The target is a bacterial DUF1059 domain-containing protein.

Target sequence: MTRKYIDCREYPSEMNCSVALSADSDEELLEAAVQHATTVHKHSDSPELRSQLKSLFHNGTPPAEAPRRG

Starting antibody Fv, numbered sequentially along each chain (H: heavy, L: light; target residues have no prefix): VH: QVQLVQSGAEVKKPGSSVKVSCKASGGSLSNYYISWVRQAPGQGLEWMGGIISSYDFTNYAQKFQGRVTITADESTSTAYMELSSLRSEDTAVYYCARSRLGSGGSMPLVSPEFDIWGQGTTVTVSS VL: QSALTQPASVSASPGQSITISCTGTSSDVGSEFLYSWYQQHPGKAPKLLIFDNSKRPSGVSHRFSGSKSGNTASLTISGLQAEDEADYYCSSWARGFTFVFGTGTKVTVL

In silico complex, binder last:
């Protein structure tokens, strides 16, 4: 069991989204991220969206400070 | 259709840098993800990094972090890849390749496939 | 680091079918990712054959088909022809918003 997170601050958006999500399973994290992406960012749920979101997972918990790109 | 046209072959000494260009012809770089992929002689394809120029967003493979810089100039529809501290192992053909961005939504959605490739640029590193 | 393993070579006679496997070997490349396949002839840039595991771009022959089961993607070439002799690579997303290519497969038409 490996806790993972996804952090909107790492990826560009039109609204400077600062949400971060964490979970103990890939399945829980992916479903939460999809709900966020579709309801907040207005994407359609698709295999393309899901694949990209999973590629953005990190092990552990999100940092308190906003990450710098690069 | 968009074509990606790359700069010509380069011969470099170890320790120097190389900067390869990739011009989008028949289209523009806006709303595309441009990746750089290299292939050493007799070897497979290796992704180095990519850029979404309209968001000024770059990401690099861990192996190249710190040595590669990818930039773009939207006014000339040209992406660039600069690799520093060259070694003989960096001798390769360097390709640029495009992924499409999806429409809709408030963040870029990058298709993971590379549907258009540049012709390749041979970089030879020798003393 | 390559996380996608392919057989080094596959050969068959004209008219036969072959299947090339592409297997993810780490949690950083898994069942939720979409796979693509590329054909590369000597001295040429790669050409996209399959995307989204099984879709063909316009202009790619129906002899090429793709599928995925678990961590393994497969490319099938039916009705093998001489011009199919080339190198073939799979690719997918990997962790860290990166892409990874498979190790490559040389197809020989006997």

All structures and outcomes here are computed predictions, unverified by experiment.

The first variant changes H:Gly105 to Ala, H:Pro108 to Thr and L:Asp52 to Tyr. The glycine grazes Glu14 and His41 through His43, and the aspartate sits near the like-charged Glu48. The proline rests on Tyr11 and Pro12, its backbone hydrogen-bonding to Tyr11 and Gln52. This variant is predicted to bind more weakly than the starting design, which remains the baseline. Its placement is uncertain, so contacts cannot explain why.

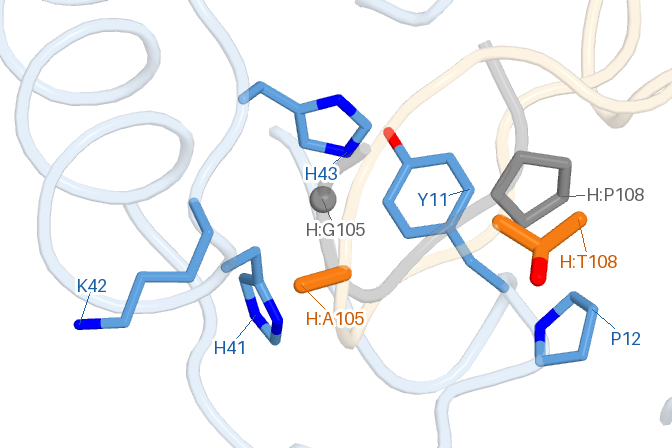
H:Pro108 to Thr and H:Gly105 to Ala near Tyr11, Pro12 and His41, with old side chains gray, new ones orange and target residues blue. In every panel, a dashed line is a polar contact in that particular model; the discussion ignores those that don't recur across predictions.

Next, H:Gly105 goes to Thr, H:Pro108 to Gly and L:Leu34 to Gly. The leucine lies against Pro47, Glu48 and Ser51. The modelled variant is a weaker binder, with no reliable pose. The new glycines may cost both packing and loop rigidity.

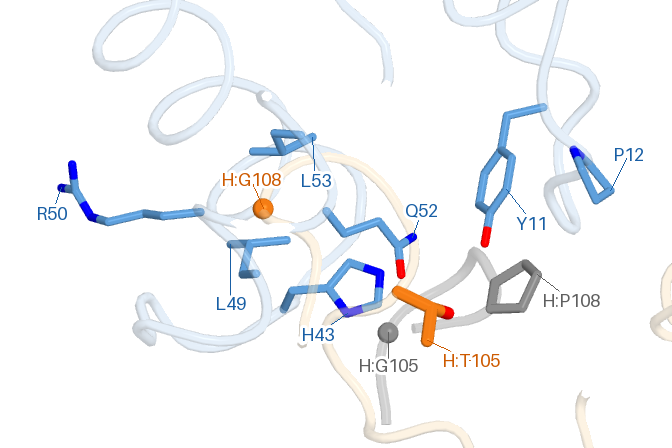
H:Pro108 to Gly and H:Gly105 to Thr, overlaid on the baseline pose, with Tyr11, Pro12 and Gln52.

Another variant changes H:Asp56 to Glu, H:Met107 to Asn and L:Phe97 to Tyr. The aspartate has no steady contact, the methionine nestles among Tyr11, Ser13, His41 and His43, and the phenylalanine meets Tyr11, Gln52 and Leu56. The model predicts much looser binding. No dependable pose emerges, though a short, polar asparagine plausibly fills methionine's aromatic surroundings poorly.

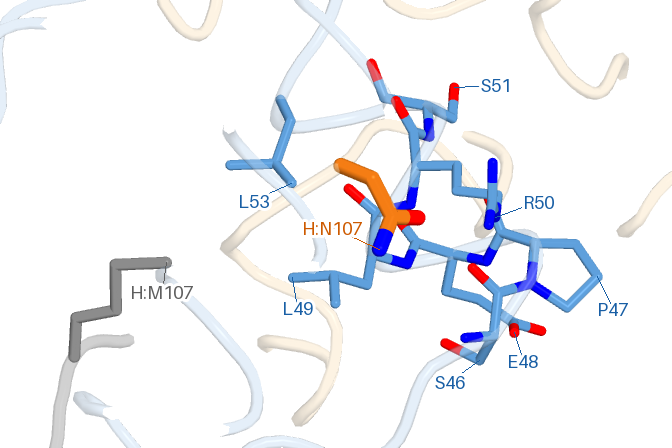
H:Met107 to Asn, overlaid on the baseline pose, with Glu48, Leu49 and Arg50.

H:Leu109 to Ile comes with L:Asp28 to Gln and L:Ala94 to Gly. The leucine contacts Leu49 and Gln52, the aspartate has no lasting partner, and the alanine brushes Ser55. The variant is predicted to associate far more readily and becomes the baseline. H:Ile109 lies against His43, Glu48 and Leu49, while the other new residues add no contacts. L:Glu32 and L:Trp93 gain hydrogen bonds to Ser51. Isoleucine's branching may fit this surface better, although the light-chain changes could also help by reshaping their loops.

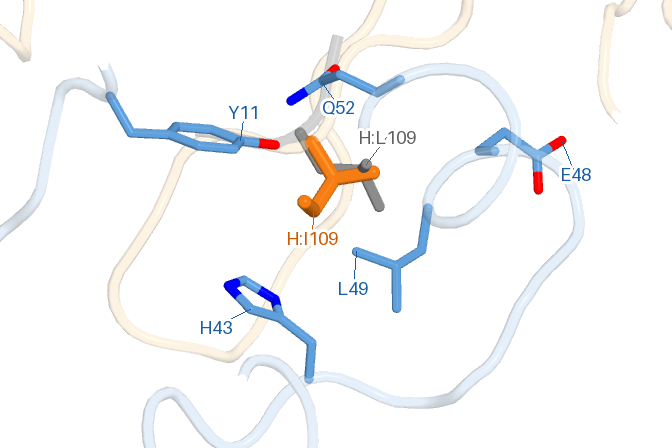
H:Leu109 to Ile among His43, Glu48, Leu49 and Gln52.

L:Gly94 to Phe is paired with L:Gly96 to Leu. The first glycine skims Ser55, and the second hydrogen-bonds to it through the backbone. Predicted binding trails the baseline by a wide margin. L:Leu96 reaches Leu56 but gives up the Ser55 bonding, and L:Trp93 loses its packing against Ser55. This loop probably has little room for added bulk.

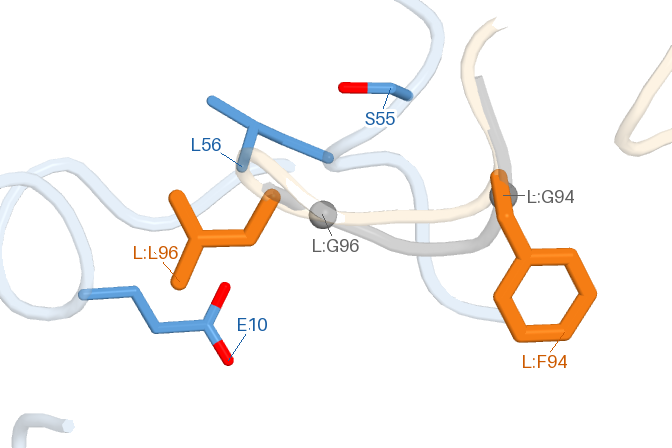
L:Gly96 to Leu and L:Gly94 to Phe beside Ser55 and Leu56.

The next changes are L:Asp52 to Asn, near Glu48, and L:Phe97 to Gly, where the ring touches Tyr11, Pro12, Gln52 and Leu56. Introducing them increases predicted affinity, and both are carried forward. L:Asn52 hydrogen-bonds to Glu48, and L:Gly97 pairs backbone to backbone with Ser55. Relief of charge repulsion and a closer backbone approach could each contribute.

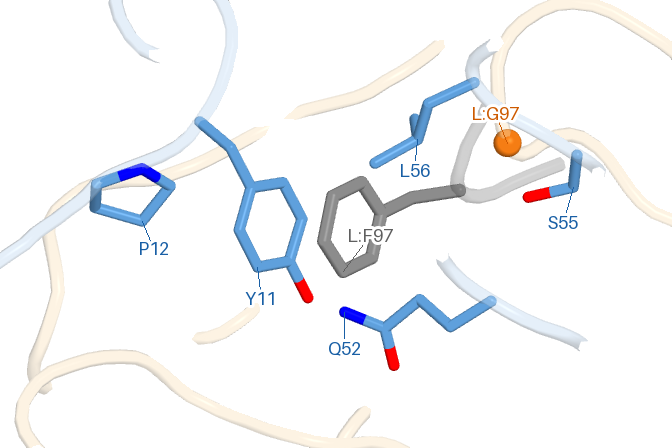
L:Phe97 to Gly with Tyr11, Gln52, Ser55 and Leu56.

H:Ile52 to Phe and H:Thr58 to Lys alter residues that lightly touch Tyr11 and Gly70, respectively. The variant is expected to bind much more weakly than the baseline. It cannot be placed with confidence, which leaves the cause open.

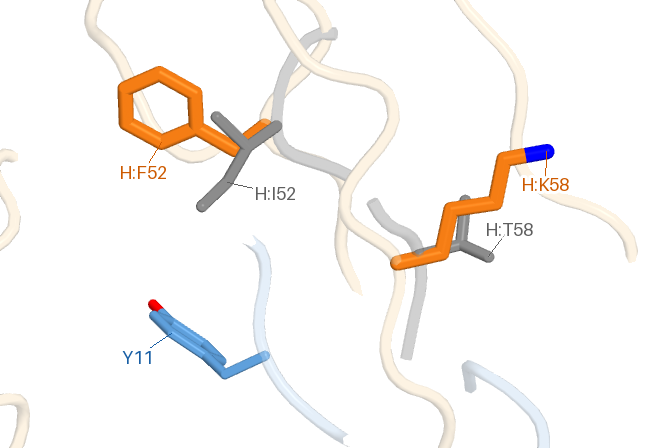
H:Thr58 to Lys and H:Ile52 to Phe, overlaid on the baseline pose, with Tyr11.

A variant combines H:Asp56 to Glu, H:Val110 to Lys and L:Arg95 to Ser. The valine holds Gln52 through packing and a backbone hydrogen bond, while the aspartate grazes Arg69 and the arginine Ser55. As modelled, this is a much weaker binder. The antibody shifts, H:Lys110 finds no steady partner, and H:Ser106 lets go of Glu14. A long, charged side chain may not fit where the compact valine sits.

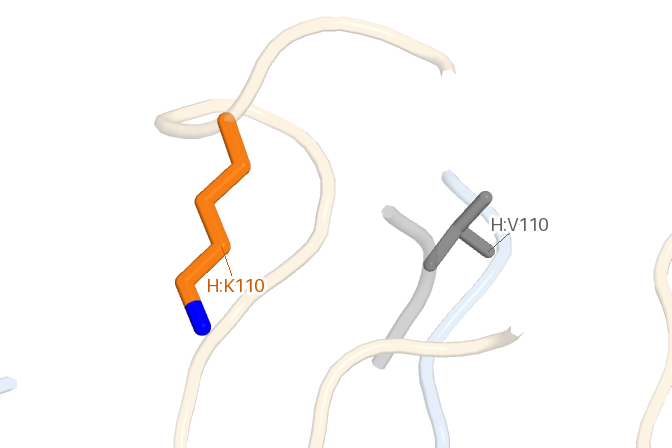
H:Val110 to Lys, with the baseline binder overlaid on the new pose and no target residue close enough to draw.

H:Ser103 to Lys, H:Ser106 to Asp and L:Phe33 to Gln follow. H:Ser103 has no stable contact, H:Ser106 hydrogen-bonds to Glu14 and His41, and the phenylalanine covers Ser51, Lys54 and Ser55. The modelled complex suggests tighter binding, and this becomes the baseline. H:Asp106 adds hydrogen bonds to the backbone of Glu14 and Met15, as carboxylates often do with exposed amides. H:Lys103 and L:Gln33 make no steady contact, but L:Gln28 now bonds to Lys54 and Ser55. The gain cannot be assigned to any one change.

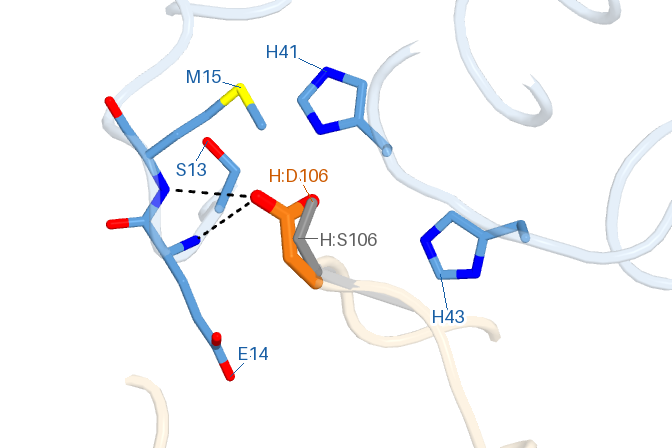
H:Ser106 to Asp beside Ser13, Glu14, Met15 and His41.

H:Asp56 to Gly, at a position without steady contact, accompanies two reversions, H:Asp106 to Ser and H:Ile109 to Leu. H:Asp106 engages Ser13 through Met15 and His41, and the isoleucine meets His43, Glu48 and Leu49. The variant is expected to associate far less readily. The pose moves, H:Leu109 touches His43 and Gln52, and H:Pro108 loses Tyr11. This fits the idea that isoleucine helps seat the loop, without isolating its effect.

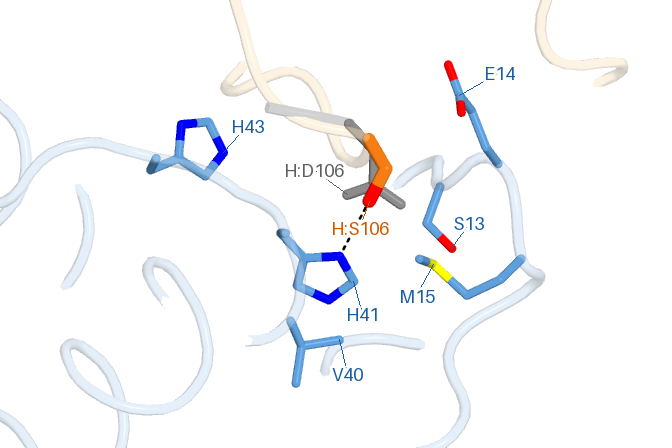
H:Asp106 to Ser beside Glu14, Met15 and His41.

The next variant changes H:Ile52 to Tyr, H:Pro108 to Tyr and L:Gly94 to Phe. The proline engages Tyr11, Pro12 and Gln52, while the isoleucine skims Tyr11 and the glycine Ser55. Computed binding falls far behind the baseline. In a shifted pose, H:Tyr108 holds only Pro12, and H:Asp106 loses hydrogen bonds while approaching the negative Glu14. The added rings probably force the interface out of register.

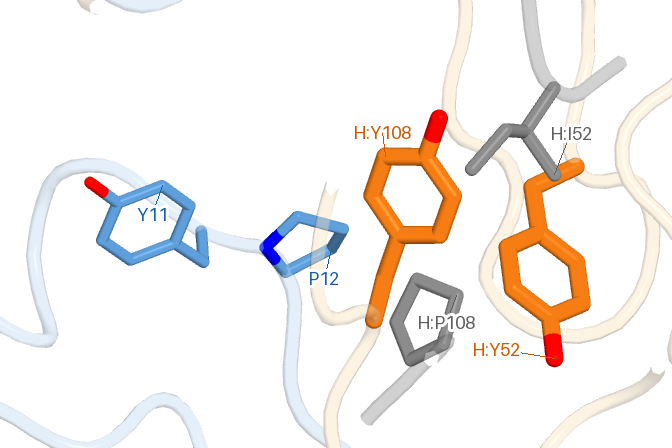
H:Pro108 to Tyr and H:Ile52 to Tyr with Tyr11 and Pro12.

H:Pro108 to Leu replaces the same proline, alongside L:Leu34 to Asn at the Pro47, Glu48 and Ser51 patch. These changes greatly decrease predicted affinity. The binder moves again, leaving H:Leu108 with only Pro12 and L:Asn34 brushing Ser55. Every replacement of this proline accompanies a loss, suggesting that its ring shapes the loop, though it is never changed alone.

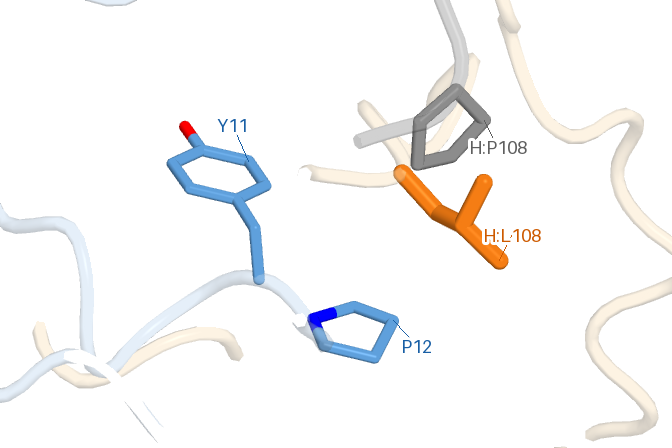
H:Pro108 to Leu with Tyr11 and Pro12.

H:Gly104 to Glu joins H:Asp106 to Ser and H:Ile109 to His. The glycine's backbone bonds to His43, the aspartate bonds to Glu14, Met15 and His41, and the isoleucine contacts His43, Glu48 and Leu49. Binding is predicted to be much weaker. H:Glu104 gains hydrogen bonds to Ser44, but H:His109 makes only glancing contact and H:Met107 loses its packing against His43. The new polar contacts apparently cannot replace close nonpolar packing.

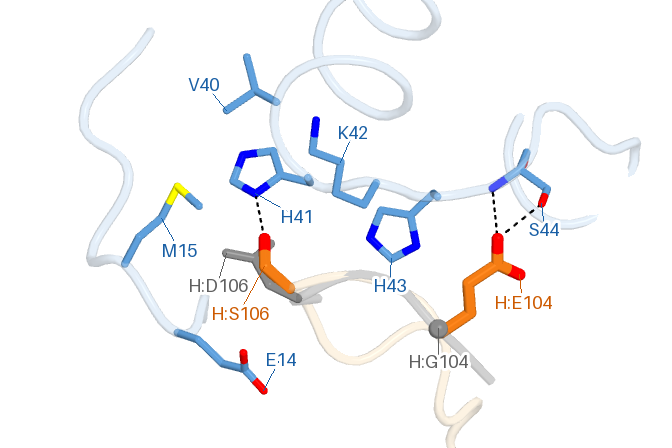
H:Asp106 to Ser and H:Gly104 to Glu near Glu14, His41, His43 and Ser44.

H:Phe57 to Val comes with L:Trp93 to Gln and L:Gly94 to Tyr. The phenylalanine leans on Tyr11 and Pro12, the tryptophan spans Ser51, Gln52 and Ser55, and the glycine grazes Ser55. The modelled variant is a far weaker binder, without a trustworthy pose. Lost aromatic surface and crowding by L:Tyr94 are both possible causes.

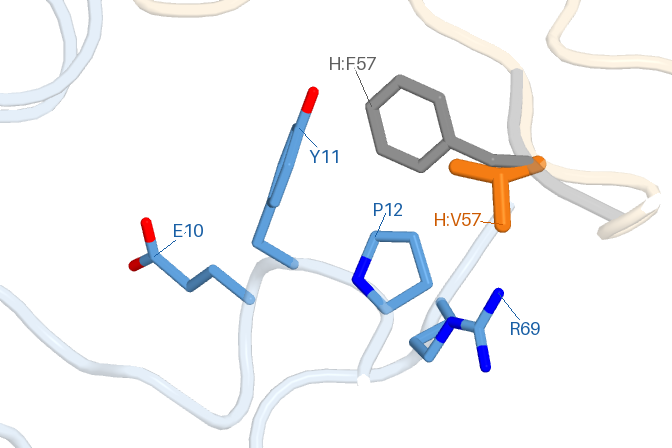
H:Phe57 to Val, overlaid on the baseline pose, with Tyr11 and Pro12.

H:Asp106 to Ser, at the Glu14 and His41 site, is now paired with L:Gln28 to Asp. The glutamine hydrogen-bonds to the target backbone at Lys54, Ser55 and Phe57. The model predicts essentially unchanged binding, and the baseline stays. H:Ser106 keeps the backbone pairing with Glu14 and His41, while L:Asp28 forms a salt bridge with Lys4. Unless the changes offset each other, serine serves about as well as aspartate, so earlier losses involving this reversion likely stem from the accompanying changes, notably those at H:Ile109.

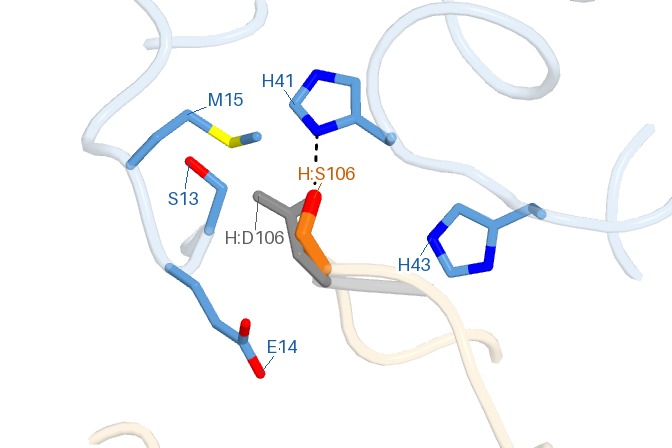
H:Asp106 to Ser with Ser13, Glu14, Met15 and His41.

L:Leu34 to Ile and L:Gly94 to Gln replace the leucine lying on Pro47, Glu48 and Ser51 and the glycine beside Ser55. The variant is predicted to associate far less readily. Its pose is unresolved, but every variant with a large residue in place of L:Gly94 fares poorly, which hints at crowding or backbone strain.

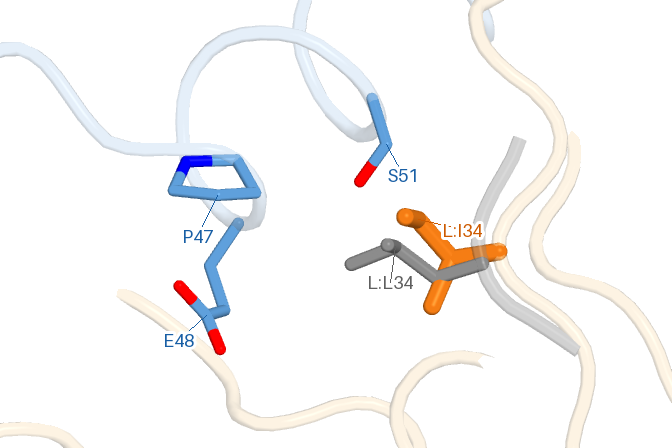
L:Leu34 to Ile, overlaid on the baseline pose, with Pro47, Glu48 and Ser51.

The best design, predicted to bind far better than the start, carries H:Ser103 to Lys, H:Ser106 to Asp, H:Leu109 to Ile, L:Asp28 to Gln, L:Phe33 to Gln, L:Asp52 to Asn, L:Ala94 to Gly and L:Phe97 to Gly. Its interface is modelled with confidence.

Final sequence: VH: QVQLVQSGAEVKKPGSSVKVSCKASGGSLSNYYISWVRQAPGQGLEWMGGIISSYDFTNYAQKFQGRVTITADESTSTAYMELSSLRSEDTAVYYCARSRLGKGGDMPIVSPEFDIWGQGTTVTVSS VL: QSALTQPASVSASPGQSITISCTGTSSQVGSEQLYSWYQQHPGKAPKLLIFNNSKRPSGVSHRFSGSKSGNTASLTISGLQAEDEADYYCSSWGRGGTFVFGTGTKVTVL

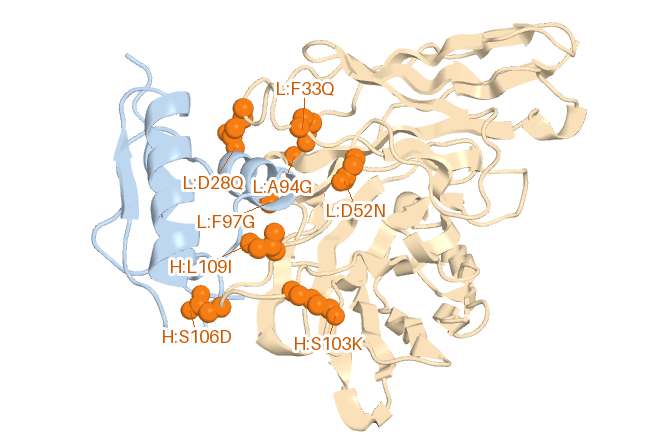
The final complex, with the target pale blue, the binder pale orange and side chains that differ from the start as orange spheres.

Against this target, the predictions favor a closely fitted CDR-H3. That means Asp or Ser at H:106 to pair with Glu14 and His41, H:Met107 among Tyr11, His41 and His43, rigid H:Pro108 on Tyr11 and Pro12, and compact, branched H:Ile109 and H:Val110 against Leu49 and Gln52. Around this core, they favor keeping the nonpolar surfaces of H:Phe57, L:Leu34 and L:Trp93, a neutral hydrogen-bond partner for Glu48 at L:52, and glycines at L:94, L:96 and L:97 that likely let the backbone approach Ser55.

They disfavor replacing H:Pro108, putting polar or charged side chains at H:107, H:109 or H:110, and adding bulk at H:52, L:94 or L:96. Because every variant combines changes, each of these preferences remains an inference.